Nanobody mutations against acylphosphatase

The target was acylphosphatase from Bacillota.

Target sequence: MVLRYHMLVSGLVQGVGFRYFVWQNALRLHLTGWVKNLDSGDVELEAEGPADQLDTFIKQVEKGSRFSRVEFVKVDAIEPTHSHSFEILN

Starting nanobody, numbered sequentially along its chain: QVQLVESGGGLVQAGGSLRLSCAASGFTGSIIMNAWYRQAPGKEREWVAAIQTSTGKKKYADSVKGRFTISRDNAKNTVYLQMNSLKPEDTAVYYCYVAASTTYWGQGTQVTVSA

Predicted structure:
Amino acid sequence: MVLRYHMLVSGLVQGVGFRYFVWQNALRLHLTGWVKNLDSGDVELEAEGPADQLDTFIKQVEKGSRFSRVEFVKVDAIEPTHSHSFEILN
Amino acid sequence: QVQLVESGGGLVQAGGSLRLSCAASGFTGSIIMNAWYRQAPGKEREWVAAIQTSTGKKKYADSVKGRFTISRDNAKNTVYLQMNSLKPEDTAVYYCYVAASTTYWGQGTQVTVSA
């Protein structure tokens, strides 16, 4: 079953390689979507794929990368868009 | 059958406390996050508090920090919102929110705080 999530990540997550970490994990799990920095200091992303790969991905995002500090991940289920790539938008 | 059963709303005087509950049942997949939203008359629905099920991490809107506490009983699949030091501006319909395979909303419970 293909699912899609919108995620808003707060914490020390900009300027620490976090978007690259997200991108690497999405590709490793064969997920599509995008990730970008927001002016607020948050990181925003959408990820789409099989439910079990998404579950693993969300846990990786919640844990964060070595140099990041993820304080919270706000998750919303949204309609799949049938995207074909995972992109860093900024 | 997915069910969200909210309780604990009511009328309370300013400075009082209420505890909201949202019992979740019938989910076929994992619950990722629980949250509470609220909507005052004539205003947009706003996020109040959330808890990640996997990590137990919590986040609060600035307007409720230090007064409200979200918690979760994993065995009962129930989330709570302890609301202390209530103010008239906290008056709203409070909605339980669950992020799982899709988004689920409760029907809402009215909280009224009188001066």

Every structure and every binding outcome here came from prediction, and none was measured.

Trial 1. Serine was put in place of Gln52 in the nanobody's CDR2. The glutamine had rested against the target's Glu62 and Phe72 and hydrogen-bonded to the backbone of Val73. Predicted binding was reduced, and the starting design remained the running best. Serine made only a hydrogen bond to Glu62, probably being too short to reach the strand carrying Phe72 and Val73.

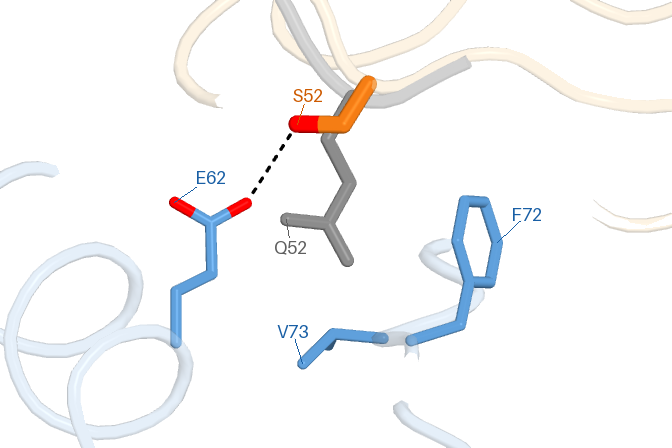
Serine in place of Gln52 near target Glu62, Phe72 and Val73, with the old side chain gray, the new one orange and target residues blue. In every panel, a dashed line is a polar contact in that particular model; the text counts only contacts that most of the models share.

Trial 2. In CDR3, leucine took the place of Ala100, whose backbone hydrogen-bonded to the target's Tyr5. The mutation was predicted to weaken binding and was dropped. The backbone bond survived and leucine added no contact, so the contacts did not explain the loss.

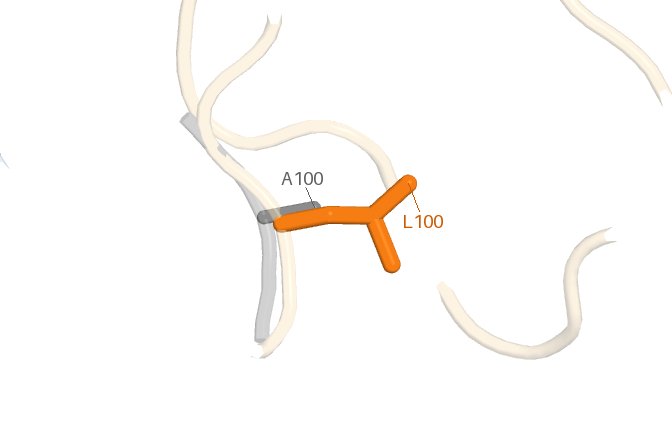
Leucine in place of Ala100, with no target residue close enough to draw.

Trial 3. Next came lysine in place of Ser54, a CDR2 residue that hydrogen-bonded to the target's Glu62. By the model, this variant was far less likely to bind, and it was discarded. It had no reliable predicted arrangement on the target. Lysine might seem a natural partner for glutamate, but the target's own Lys59 lay nearby, and a long, positive side chain may have been crowded or repelled.

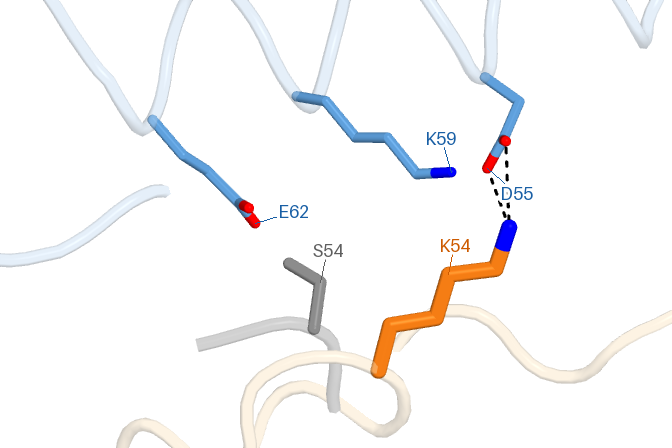
Lysine in place of Ser54, with target Asp55, Lys59 and Glu62.

Trial 4. Arginine was tried in place of Lys58, which only grazed the target's Phe72 from CDR2. The mutation was predicted to be neutral, so lysine stayed. Arginine kept both the positive charge and the marginal contact, presumably leaving the interface much as before.

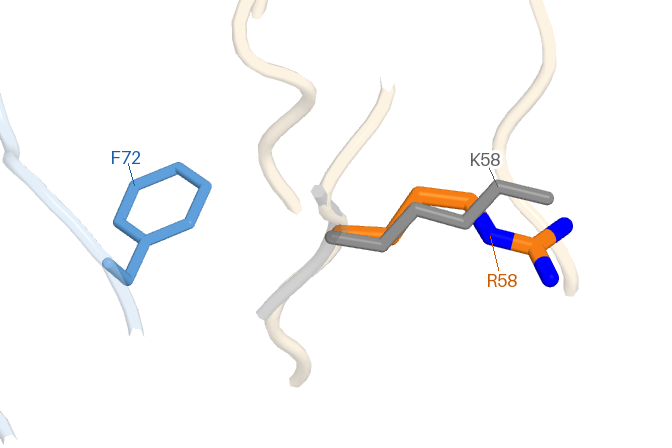
Arginine in place of Lys58, beside target Phe72.

Trial 5. Asparagine went in place of Ser54, the hydrogen-bond partner of the target's Glu62. This was predicted to strengthen binding, and the variant became the running best. Asparagine kept the bond to Glu62 and also leaned against the target's Lys59. A compact, uncharged amide probably suited the space between these oppositely charged helix residues.

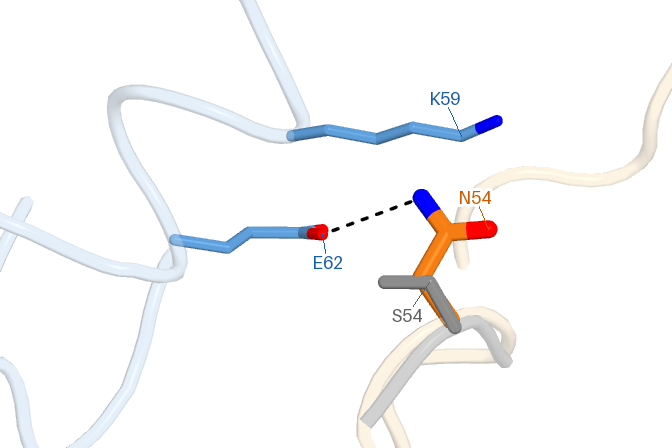
Asparagine in place of Ser54, with target Lys59 and Glu62.

Trial 6. In CDR1, glutamine was put in place of Met33, which lay against the target's Phe72 and Lys74. Predicted binding was sharply reduced, and methionine was retained. Glutamine kept both contacts and even added hydrogen bonds to the backbone of Val73 and Val75. Burying an amide means stripping away its water, and the new bonds may not have repaid that cost or replaced methionine's nonpolar fit.

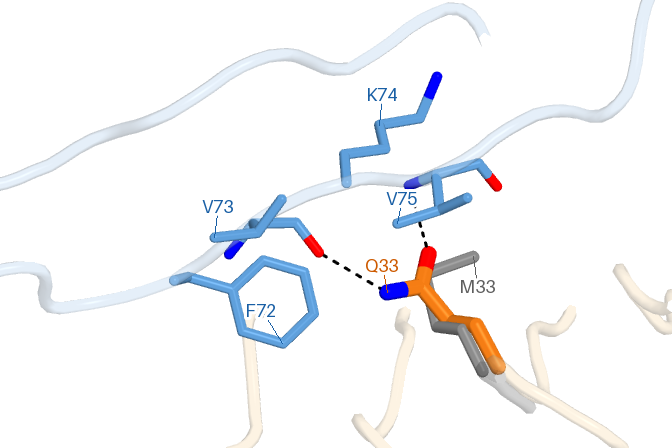
Glutamine in place of Met33, along target Phe72, Val73, Lys74 and Val75.

Trial 7. Valine was introduced in place of Ala99, a CDR3 residue touching the target's Val75. The mutation was predicted to be beneficial and joined Asn54 in the running best. Valine contacted both Val75 and Asp76, while the nanobody's Thr103 settled against the target's Ala77. The two extra methyl groups likely filled spare room along this strand.

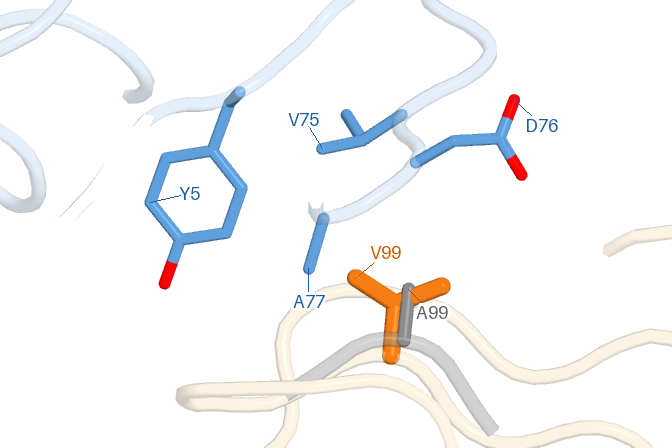
Valine in place of Ala99, with target Tyr5, Val75, Asp76 and Ala77.

Trial 8. Phenylalanine in place of Tyr97 removed the hydroxyl from a CDR3 residue that hydrogen-bonded to the target's Asp76. The model made this variant much less likely to bind, so tyrosine stayed. No dependable binding geometry emerged. Since only the hydroxyl differed, its bond to the aspartate was probably an important anchor.

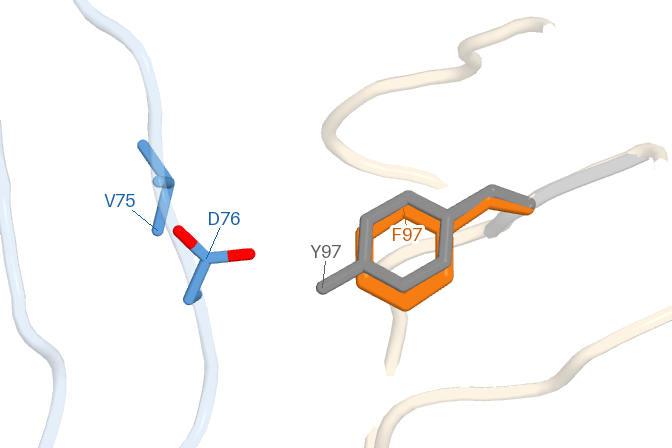
Phenylalanine in place of Tyr97, with the variant overlaid on the earlier design's pose beside target Val75 and Asp76.

Trial 9. Glutamine was placed at CDR1 position 32 in place of isoleucine, which nestled against the target's Tyr5, Ile58 and Val75. Predicted binding was essentially unchanged, and the running best stood. Glutamine let go of Val75 but kept the other two and hydrogen-bonded to the target's Asp55. Elsewhere, the nanobody's Ser30 also bonded to Asp55 and its Asn54 pressed against Glu62, while its Thr103 lost contact with Ala77. The polar gains apparently balanced the lost packing.

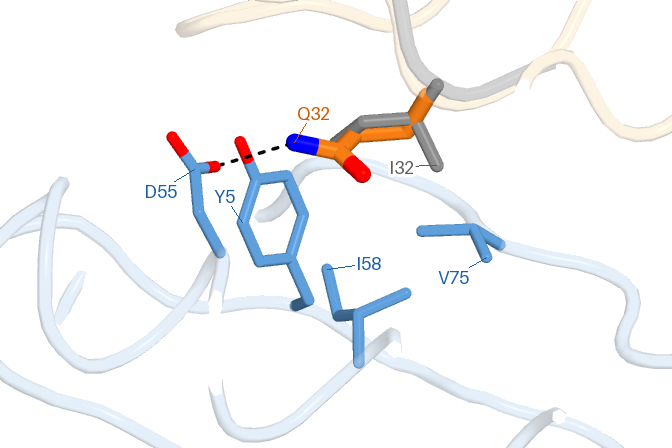
Glutamine in place of Ile32, among target Tyr5, Asp55, Ile58 and Val75.

Trial 10. Serine was tested in place of Ala100, which met the target's Tyr5 through a backbone hydrogen bond. The mutation was predicted to be neutral and was not kept. The bond persisted, as it had with leucine. Together, the two trials suggested that this position worked through its main chain and accommodated small side chains more easily than a bulky one.

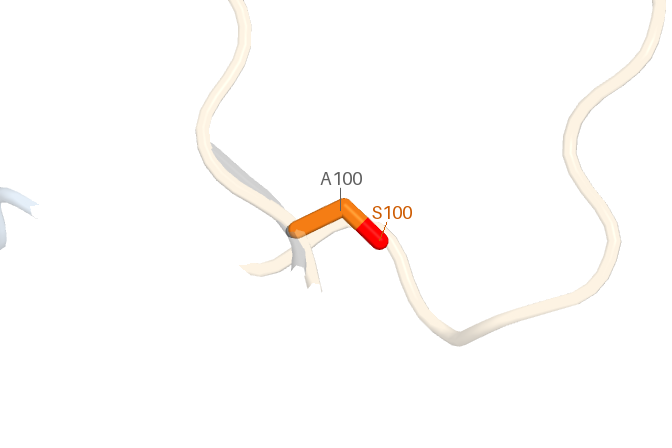
Serine in place of Ala100, with no target residue near enough to show.

Trial 11. Methionine in place of Lys58 removed a charge from the nanobody at its faint contact with the target's Phe72. By the model, the variant was about as likely to bind as the running best, which stayed. Methionine also merely brushed Phe72, although framework Tyr37 gained a hydrogen bond to the target's Lys74. Charge at position 58 seemed to matter little.

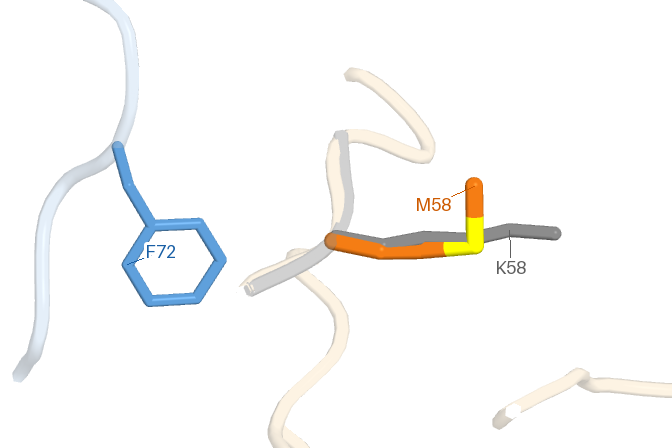
Methionine in place of Lys58, beside target Phe72.

Trial 12. Valine went in place of Lys57, a CDR2 residue that hydrogen-bonded to the backbone of Val70 in a target loop. The mutation was predicted to be strongly deleterious and was set aside. Valine lay against Glu71 and Phe72 instead, and other contacts shifted. The nanobody's Ile32 lost Tyr5 and Val75, Gln52 traded packing on Glu62 for a hydrogen bond, Asn54 gained packing on Glu62, and Tyr37 bonded to Asp76. The lysine's long reach may have helped hold the whole nanobody in register.

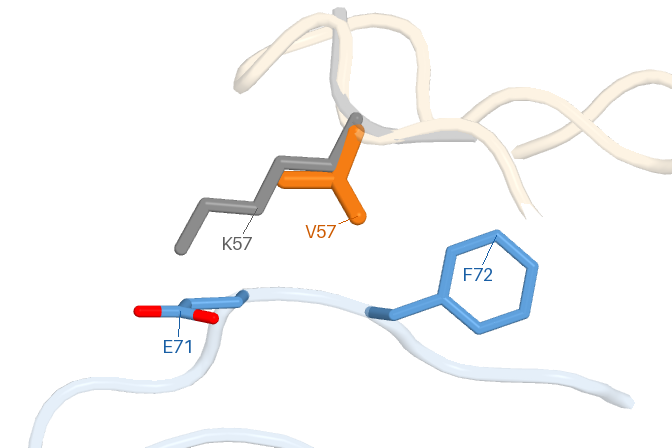
Valine in place of Lys57 near target Glu71 and Phe72, with the old binder overlaid on the new pose.

Trial 13. Serine in place of Gln52 was tried again, now alongside Asn54 and Val99. Here the glutamine touched the target's Glu62, Phe72 and Val73 and bonded to the Val73 backbone. The mutation was predicted to weaken binding greatly, and glutamine stayed. This time the model could not place the nanobody with confidence. Both serine trials suggested a need for glutamine's reach between helix and strand.

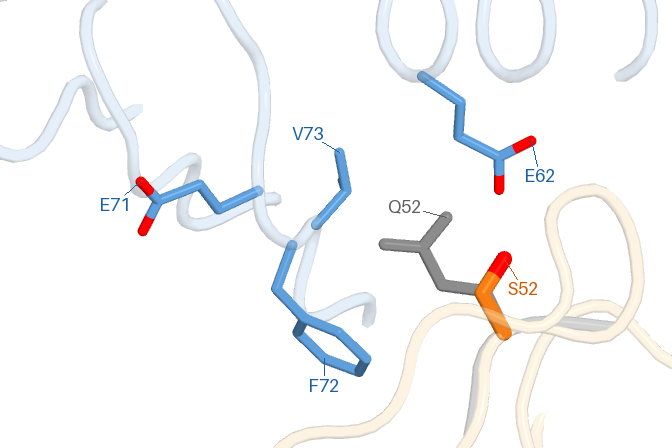
Serine in place of Gln52, with the variant overlaid on the earlier design's pose near target Glu62, Glu71, Phe72 and Val73.

Trial 14. Isoleucine was put in place of Met33, which spanned the target's Phe72 and Lys74. Predicted binding was much reduced, and the variant was dropped. Isoleucine touched Phe72 and Val75 but missed Lys74, and the nanobody's Gln52 no longer rested on Glu62. Taken with the glutamine result, this implied that the site wanted a side chain both nonpolar and unbranched.

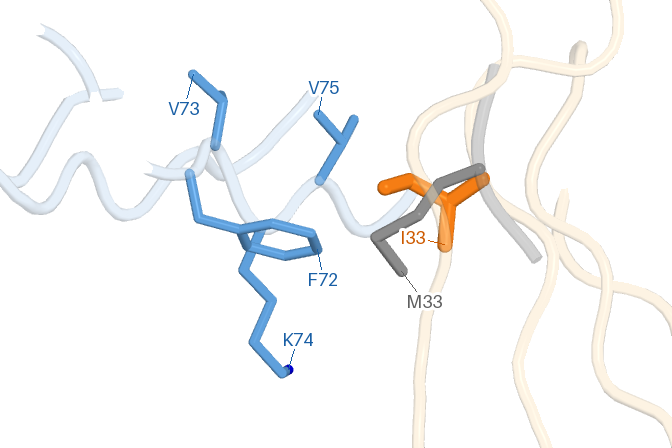
Isoleucine in place of Met33, along target Phe72, Val73, Lys74 and Val75.

Trial 15. In CDR3, asparagine took the place of Thr103, which sat against the target's Ala77. Predicted binding was greatly improved, and Asn103 entered the running best. Asparagine kept the packing and added a hydrogen bond to the Ala77 backbone, while the nanobody's Tyr37 bonded to the target's Lys74. Both bonds had been present in the threonine-bearing starting design, so the amide may have secured them more effectively alongside the other mutations.

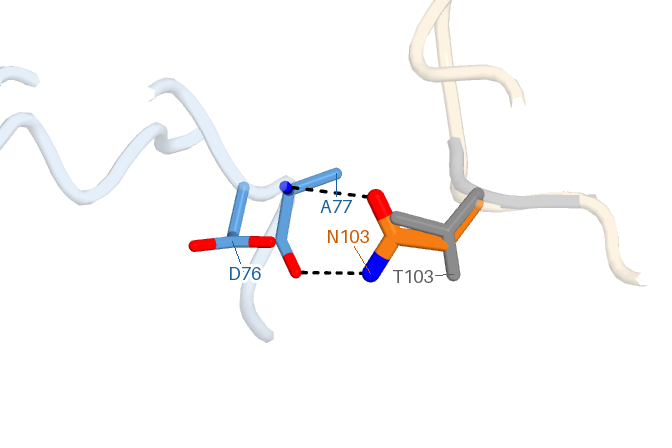
Asparagine in place of Thr103, with target Asp76 and Ala77.

Trial 16. Leucine was tried in place of Ser101, a CDR3 residue resting on the target's Leu3. The mutation was predicted to be neutral, so serine remained. Leucine only skimmed Leu3, Tyr5 and Ala77, apparently finding no pocket to reward its larger nonpolar surface.

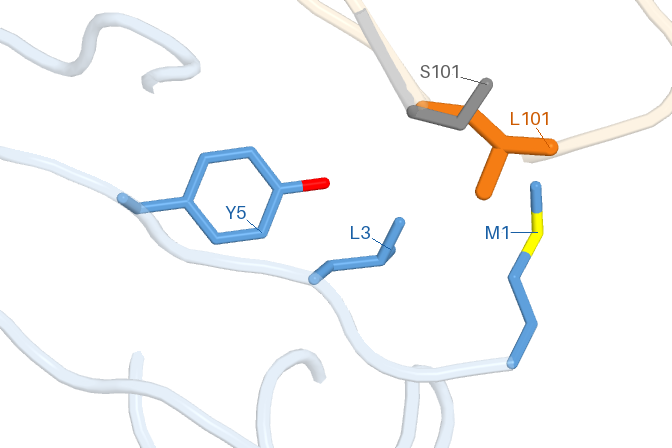
Leucine in place of Ser101, with target Met1, Leu3 and Tyr5.

Trial 17. Valine in place of Ile51 shortened a CDR2 side chain that scarcely reached the target's Phe72. Predicted binding was about the same, and the running best stood. Valine's contact was equally slight, so the missing carbon probably contributed little to the interface.

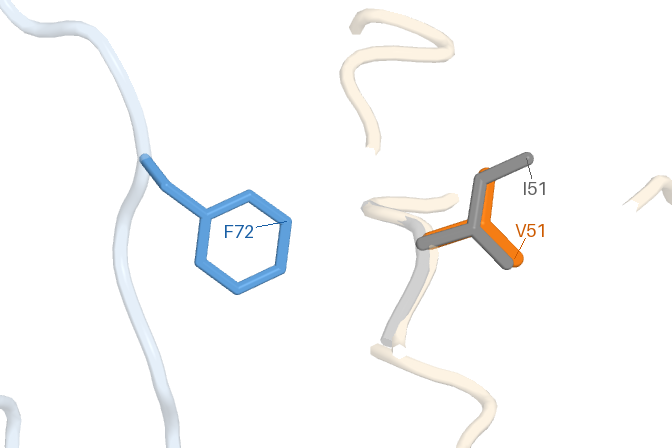
Valine in place of Ile51, beside target Phe72.

Trial 18. Arginine went in place of Ser101, the neighbor of the target's Leu3. By the model, the variant was neither more nor less likely to bind, and it was not carried forward. Arginine rested on Leu3 too and found no charged partner. This tolerance of small, nonpolar and charged residues suggested an exposed position.

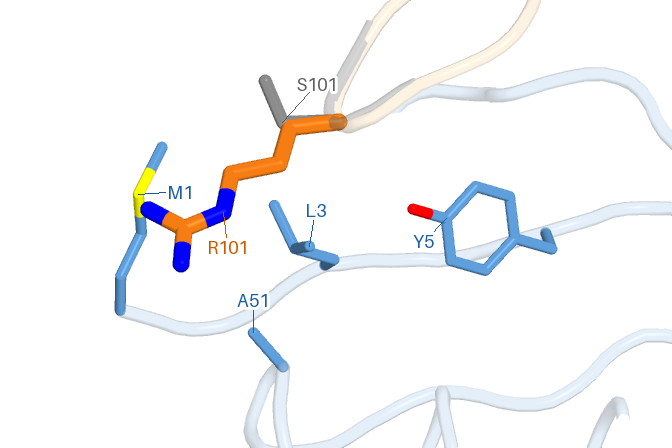
Arginine in place of Ser101, with target Met1, Leu3, Tyr5 and Ala51.

The best design overall came from trial 15 and carried asparagine in place of Ser54, valine in place of Ala99 and asparagine in place of Thr103. It was far more likely to bind than the starting nanobody, by the model, and its interface was predicted with confidence.

Final sequence: QVQLVESGGGLVQAGGSLRLSCAASGFTGSIIMNAWYRQAPGKEREWVAAIQTNTGKKKYADSVKGRFTISRDNAKNTVYLQMNSLKPEDTAVYYCYVVASTNYWGQGTQVTVSA

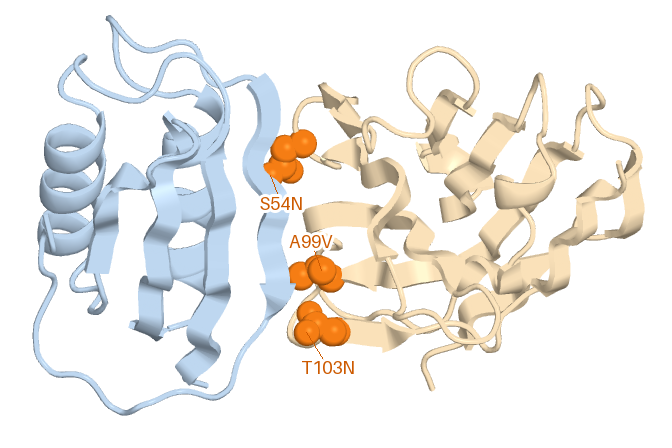
The whole final complex, with the target pale blue, the nanobody pale orange and the side chains that differ from the start as orange spheres.

The predictions favored a nanobody that followed the target from Val70 to Ala77, combining close packing with hydrogen bonds to its backbone. On the nanobody, that meant long, polar Lys57 reaching Val70, Gln52 bridging Glu62 and Val73, unbranched, nonpolar Met33 across Phe72 and Lys74, and the Tyr97 hydroxyl on Asp76. The predicted gains came from modest changes in size or shape: an uncharged amide at 54 beside the target's Lys59 and Glu62, valine at 99 against Val75, and an amide at 103 for the Ala77 backbone.

Nanobody positions 32, 51, 58 and 101 tolerated the mutations tried without gaining from them. The predictions argued against shortening the side chains at 52 or 57, removing the hydroxyl at 97, making 33 polar or branched, and placing lysine at 54 or bulky leucine at 100.